Antibody Fv design against an Alcanivorax PhnB-like protein

The site on this PhnB-like domain-containing protein from Alcanivorax posed a problem of mixed chemistry. Glutamates lay beside hydrophobic side chains and accessible strand backbone, so an antibody had to cover the nonpolar surface without leaving charged and polar groups stripped of water and unpaired.

Target sequence: MSEVRLNPYLNFPGNCRDAFDFYAGVLQAEISFLITMGESPMANEVPAESHHHICHVCLEGEGIVLMGSDCPPETYEKPQGTIINVQAETTERAEAIFAALSDGGEIRMPMEETFWAKRFGMCIDRFGVPWMLNCDKPMP

Starting Fv: VH: QVQLVQSGAEVKKPGASVKVSCKAFGYTFTNYLMHWVRQAPGQGLEWVGWINPNSGLTRYAQKFQGRVTMTRDTSISTAYMELSRLRSDDTAVYYCARRDTETGALESSWGQGTMVTVSS VL: DIQMTQSPSSVSASVGDRVTIACQASQYIGFNFNWYQQRPGKAPQLLIYKMFLPASGVPSRFSGSGSGTDFTLTINSLQPEDFATYYCQQYKNLRFTFGGGTKLEIK

A model of the two together, with the target as the first chain:
């Protein structure tokens, strides 16, 4: 393999597991790998109460790779200036994903038609992660 | 407790197809990937593929691509594996096994196995 | 598909011996790696997951280690019940591959 791959890596203040269980359902994707702090080589370097925190998790689906971990809550910063873009093939799928992601969160731009997309929307989910949805206009 | 019960042994001629079933008990069928693994007599384990029972999404080992079809019926918590254009070297015990997301591995509660014999 | 080369294919040993079994992946797989134990006539049972973690109920004499491409199962003091066949398995990108197996026989 000579390919370089690029995918988002998300940090959470202790609720990464809940977030990735949520994303698996919304994106119809699978958790392909998960390791906790207590299971990791770092177990002796973290307090016992942090052993259930996620050291690394990978979510995989068709065209989807998303990764994440927990960090100490006192060092956590909400994502800013970066947005995860989800491309959906149908307006129905785009609307469903956006409704699920934005539930319990904040809608920044409601799902509507734009000059480039049949549907476009932006939200921050209940975990503080910013998203945008694009359903592209069809080829001529 | 997790229990997987498979259909009975099959004897087939080369060129035929076989469909093996795996009925799941003791857990929410749609929440876990179902894998199929075979073992020819006296030989090692060979992964055939998996199905996501919720979405119906499948992934097959390259060796079986084009010959295997995995399906499921969520109303009866049953997964199926169909293998076509059978050859004598497809003679094996075929197992179903559930993937545990926490470990990433196949759980020890495999199905009992289904012997498929292909004889010329 | 990622190939898993397992060695040796068989080993003879005595109760109390230390035995090592090796697997090599054709590409980097990191922690996406498991060991299974299979007794004659039985389905395989998970022994080690995530390269080094013992499954529930696995005795401490079993340990796993690795470098992301080269993996070792060690049994530090063989017991009569350990005479079985051992398989390594990788699952990177949710595509499974088993090694060829190592049959551990009593000397």

All structures and effects on binding were computed from a model's assessment of the interface, and none was measured. Numbering is sequential along each chain; binder residues are marked VH or VL.

In the starting model, VH L33, VH N52 and VL L94 surrounded target E30, while VH R99 hydrogen-bonded to the adjoining strand backbone. VL F31 and VL Y91 lay against target F33. Salt bridges joined VL K50 to target E39 and VH E102 to target R17. Each mutant was built on and compared with the template, the best design up to that point, initially this Fv.

1. The first mutant combined VH N52F, VL K50N and VL L94T. The asparagine had hydrogen-bonded to target E30, and the leucine had packed against target E30 and S32. The lysine had paired with target E39, touched I35 and hydrogen-bonded to the L34 backbone. When assessed, the mutant was predicted to bind far less strongly than the template. No reliable pose emerged. Removing polar partners from both glutamates was a plausible cause, but the substitutions could not be judged separately.

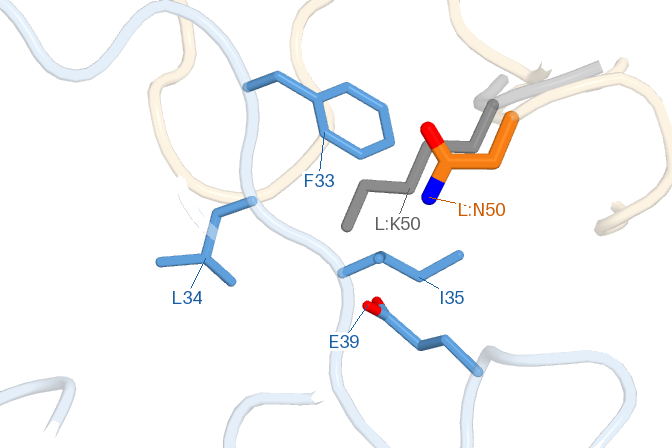
VL K50N is overlaid on the template pose near target F33, L34, I35 and E39, with the old side chain gray, the new one orange and target residues blue. Dashes in these pictures mark polar contacts in a single prediction; only those that persist from model to model count as bonds in the text.

2. The binder was altered by VH L57Y, VL K50A and VL L53N. VH L57 had made no consistent contact, whereas VL K50 and VL L53, both in CDR-L2, had met target E39. The predicted grip was greatly loosened, and the model could not place the Fv with confidence. As in the first mutant, the lysine was gone, which suggested a shared cause without isolating it.

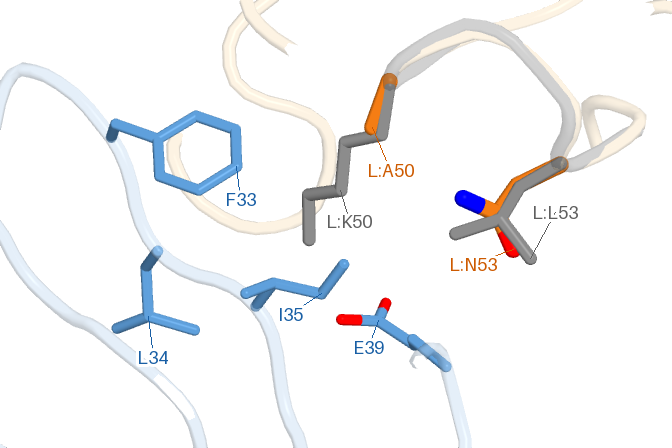
VL K50A and VL L53N are overlaid on the template pose beside target F33, L34, I35 and E39.

3. Next came VH R99Y, at a CDR-H3 arginine that had hydrogen-bonded to the backbone of target I31 and S32. It hurt predicted binding. The tyrosine only grazed those residues, and VH L33 lost its packing against target E30. A rigid ring probably fitted poorly where a flexible side chain had reached the strand.

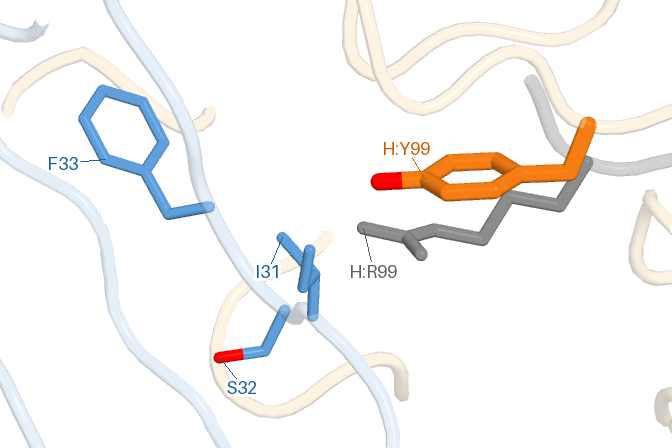
VH R99Y is shown with target I31, S32 and F33.

4. VH L33H and VL L53F replaced leucines that had rested against target E30 and E39, respectively. In the prediction, the pair seemed to diminish affinity sharply. There was no dependable pose to explain why. Leucine may have suited the aliphatic stems of these glutamates better than a ring did, though either substitution could have been responsible.

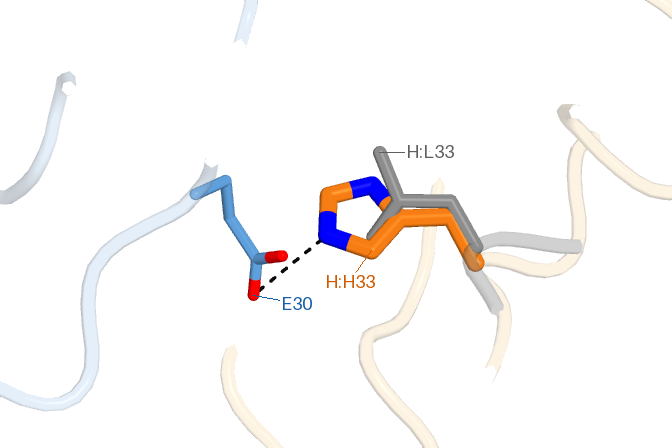
VH L33H is shown beside target E30.

5. VL F31Y added a hydroxyl to a CDR-L1 ring that had packed against target F33 and P41. The computed binding outlook was strongly negative, and the complex could not be modelled confidently. Because the substitution stood alone, the loss traced to the hydroxyl, which perhaps lacked room or a hydrogen-bond partner in this nonpolar patch.

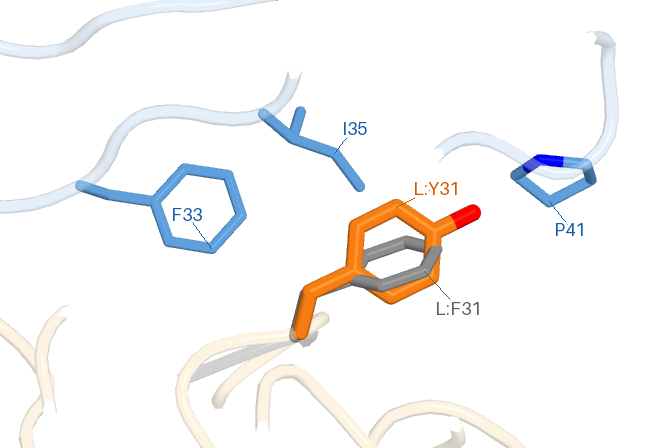
VL F31Y is overlaid on the template pose near target F33, I35 and P41.

6. VL N32A and VL N93G removed asparagines with only marginal contacts, the former to target S32 and F33, the latter to target R5 and E60. They left the Fv a stronger predicted binder, and this mutant became the template. VL A32 packed against target F33, while VL G93 merely brushed target E60. A methyl group probably suited the aromatic neighbour better than an amide, although the glycine could also have helped by relaxing CDR-L3.

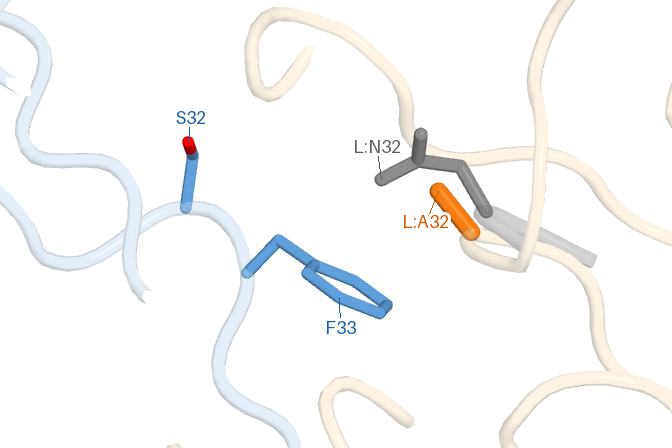
VL N32A is shown with target S32 and F33.

7. VH L57R put a positive charge in CDR-H2, where leucine had scarcely reached target Q28. On assessment, the mutant was expected to bind more strongly than the template, and it was carried forward. The arginine formed salt bridges with target E30 and E62 and lay against G61, while VH W50 gained packing on target E30. The gain likely came from giving a nearly idle position the length and charge to engage an acidic patch.

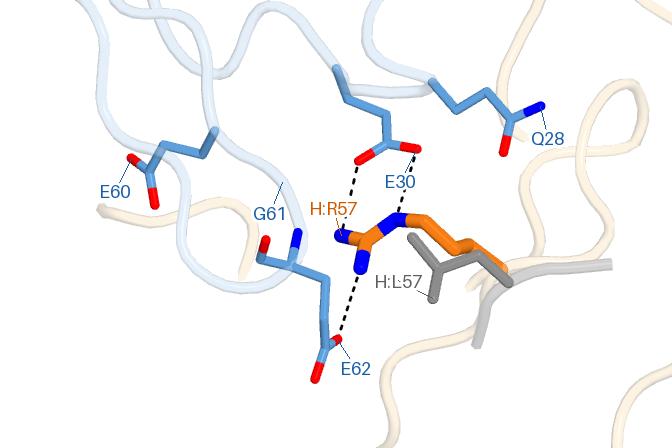
VH L57R is shown with target Q28, E30, E60, G61 and E62.

8. The Fv was changed by VH E102S, VL Y49L and VL L53R. The glutamate had paired with target R17, the framework tyrosine had skimmed target E39, and the leucine had packed against that same residue. The modelled hold became far looser, with no trustworthy pose. Loss of the salt bridge was one reasonable explanation, and offering an arginine near target E39 did not rescue the combination.

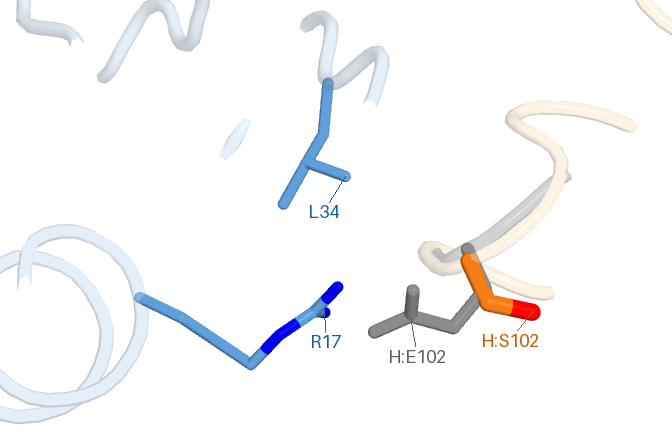
VH E102S is overlaid on the template pose near target R17 and L34.

9. The next pair was VH R99E and VL G93H. The arginine had bonded to the backbone of target I31 and S32, and the glycine had hardly touched target E60. Together they made little difference to predicted binding, and the template was retained. VH E99 had no stable contact and VH T101 lost its packing on target I31, but VL H93 packed against and hydrogen-bonded to target E60. The new contact may have offset the losses; in this pairing, at least, the arginine was dispensable.

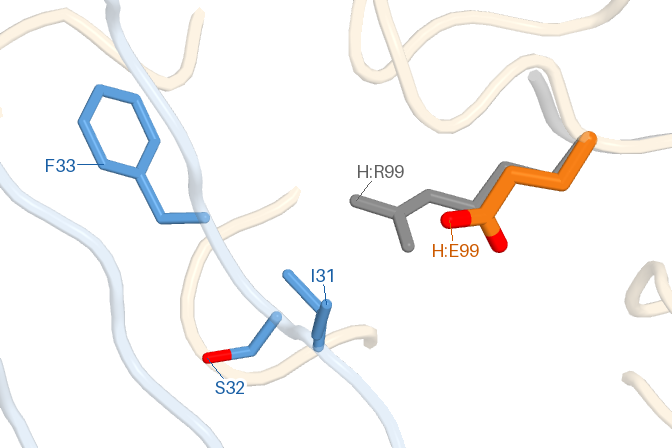
VH R99E is shown with target I31, S32 and F33.

10. VH W50K and VL L94T replaced hydrophobic neighbours of target E30, the leucine having also touched target S32. They seemed to reduce computed affinity greatly. VH K50 and VH R99 both formed salt bridges with target E30, and VL T94 packed against target E60. However, VH N52 and VH R57 lost their bonds to target E30, and VH R99 lost its bond to the target I31 backbone. The new charge pairs apparently displaced an existing network and did not repay the lost packing.

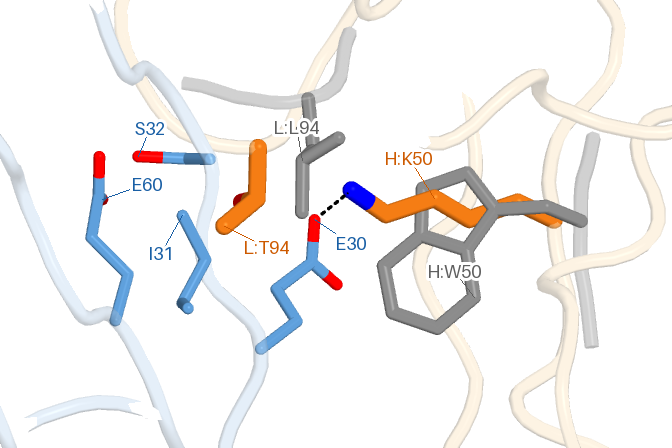
VL L94T and VH W50K are shown with target E30, I31, S32 and E60.

11. VH S55T, VL G30F and VL F52Y came together. In the template, the serine had only grazed target E30, the glycine had no regular contact, and the phenylalanine, originally against target S40 and P41, just brushed target E39. The predicted binding outlook was positive, and the mutant became the template. VH T55 packed against target Q28, VL F30 against target F33, and VL Y52 hydrogen-bonded to the target E39 backbone. Added nonpolar surface and a hydroxyl with a partner could each have contributed, so none earned sole credit.

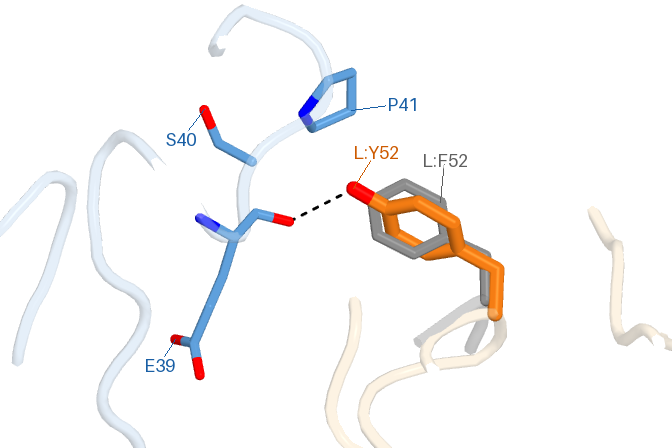
VL F52Y is shown with target E39, S40 and P41.

12. VH L33Y, VL F30M and VL Y91R changed a leucine lying against target E30 and aromatic rings lying against target F33. They left the Fv a far weaker predicted binder. VH Y33 hydrogen-bonded to target E30 and VL R91 to the target S32 backbone, but VL M30 made no lasting contact. VH N52, VH T55 and VH R99 lost their respective interactions with target E30, Q28 and I31. The new hydrogen bonds probably could not compensate for this disturbance and the reduced aromatic cover on target F33.

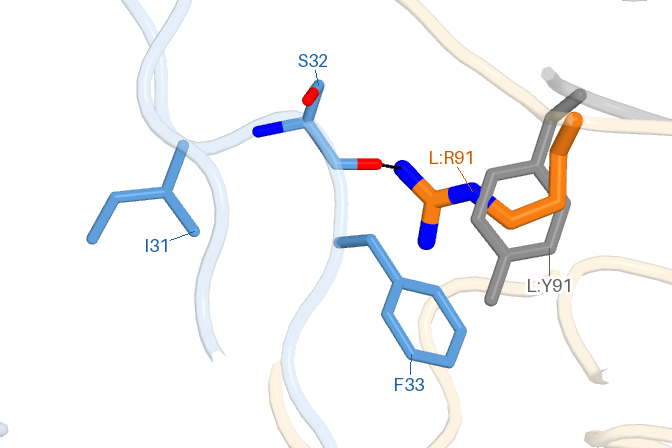
VL Y91R is shown with target I31, S32 and F33.

13. VH R57Y replaced the arginine that had paired with target E30 and rested on G61. Assessed against the target, the mutant was predicted to bind less strongly than the template. The tyrosine hydrogen-bonded to target Q28 instead, and VH W50 lost its packing on target E30. A neutral hydrogen bond appeared to be a poor exchange for the salt bridge.

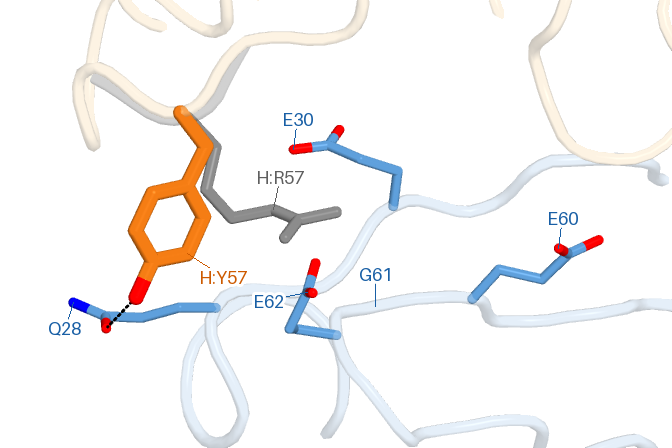
VH R57Y is shown with target Q28, E30, E60, G61 and E62.

14. The binder was altered by VH T58I, at a CDR-H2 position with no persistent target contact. Its predicted grip stayed about as it was, and the substitution was not kept. The isoleucine likewise made no steady contact, which probably explained the tolerance. Neighbouring VH R57 gained a hydrogen bond to the target Q28 backbone without evident benefit.

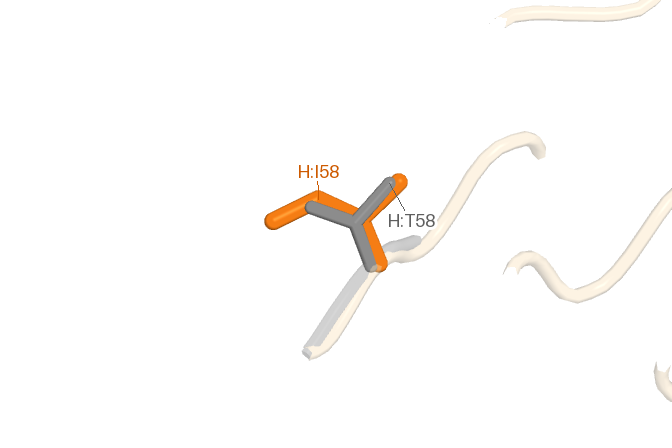
VH T58I is shown with no target residue near enough to be drawn.

15. Then came VH R57F with VL L94V. The arginine had engaged target E30 and G61, and the leucine target E30 and S32. The pair harmed modelled binding. VH F57 lay against target Q28, while the shorter VL V94 retained only target S32. Both had withdrawn from target E30, and the result agreed with mutant 13 in suggesting that a ring could not stand in for this arginine.

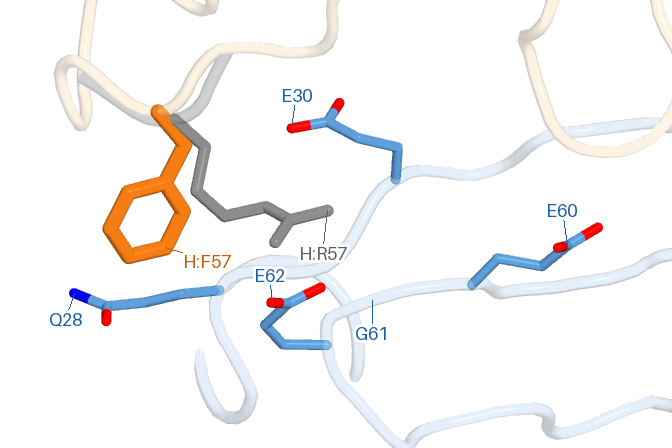
VH R57F is shown with target Q28, E30, E60, G61 and E62.

16. VL L53K placed a lysine where leucine had packed against target E39. It seemed to diminish predicted affinity. The lysine made only glancing contact with the glutamate and formed no salt bridge. This position probably served through nonpolar packing, with VL K50 already supplying the countercharge.

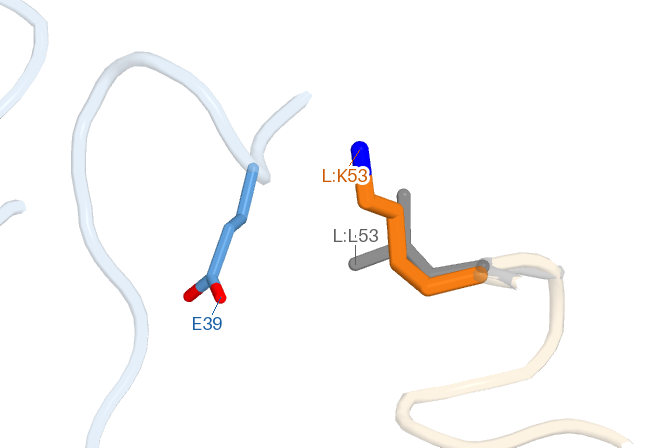
VL L53K is shown beside target E39.

17. VL K50Q neutralized the lysine that had formed a salt bridge with target E39 and a hydrogen bond to the L34 backbone. The computed outlook for binding was very unfavorable. Glutamine preserved the backbone bond and packed against target I35, but lost target E39. That pointed to the charge pair as the lysine's main contribution, consistent with the asparagine and alanine in mutants 1 and 2.

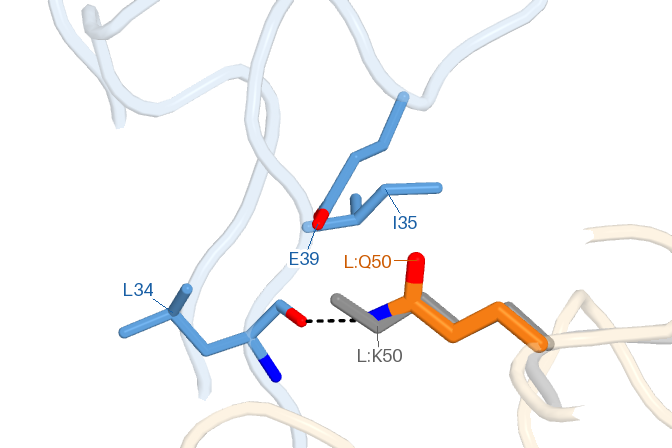
VL K50Q is shown with target L34, I35 and E39.

The best design was mutant 11, which carried VH S55T and L57R together with VL G30F, N32A, F52Y and N93G. It was predicted to bind far better than the starting Fv, and its interface was modelled with confidence.

Final Fv: VH: QVQLVQSGAEVKKPGASVKVSCKAFGYTFTNYLMHWVRQAPGQGLEWVGWINPNTGRTRYAQKFQGRVTMTRDTSISTAYMELSRLRSDDTAVYYCARRDTETGALESSWGQGTMVTVSS VL: DIQMTQSPSSVSASVGDRVTIACQASQYIFFAFNWYQQRPGKAPQLLIYKMYLPASGVPSRFSGSGSGTDFTLTINSLQPEDFATYYCQQYKGLRFTFGGGTKLEIK

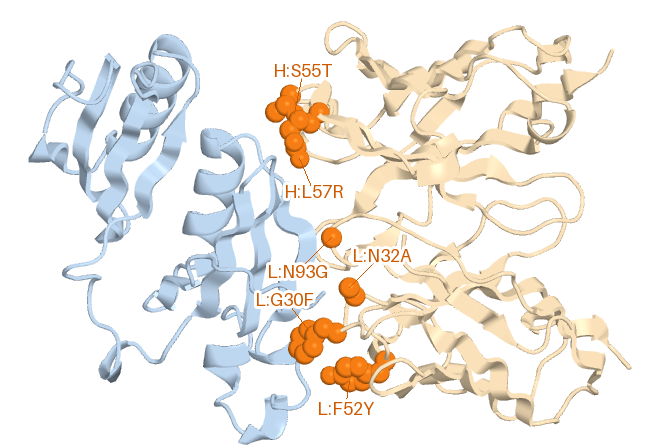
The whole final complex is shown with the target pale blue, the binder pale orange and the side chains that differ from the start as orange spheres.

The predictions favored a well-placed positive partner for each central glutamate: lysine at VL 50 for target E39 and arginine at VH 57 for target E30. Around those pairs they favored uncharged support, with VL L53 packing on target E39, VH L33, VH W50 and VL L94 packing on target E30, and VH N52 hydrogen-bonding to it. Target F33 was best served by a largely nonpolar enclosure of VL F30, VL F31, VL Y91 and the small VL A32. Backbone bonds from VH R99 and VL Y52, packing from VH T55 and VH T101, and the VH E102 salt bridge to target R17 completed the interface. The evidence was firmest at VH 57 and VL 31, 50 and 53, where single substitutions isolated the effect.

The predictions argued against neutralizing either central positive charge, adding a hydroxyl at VL 31, placing tyrosine at VH 99, or trading packing residues for more lysine and arginine simply because the site was acidic. The predicted gains all came from positions that had made little or no contact, with the established contacts largely left in place.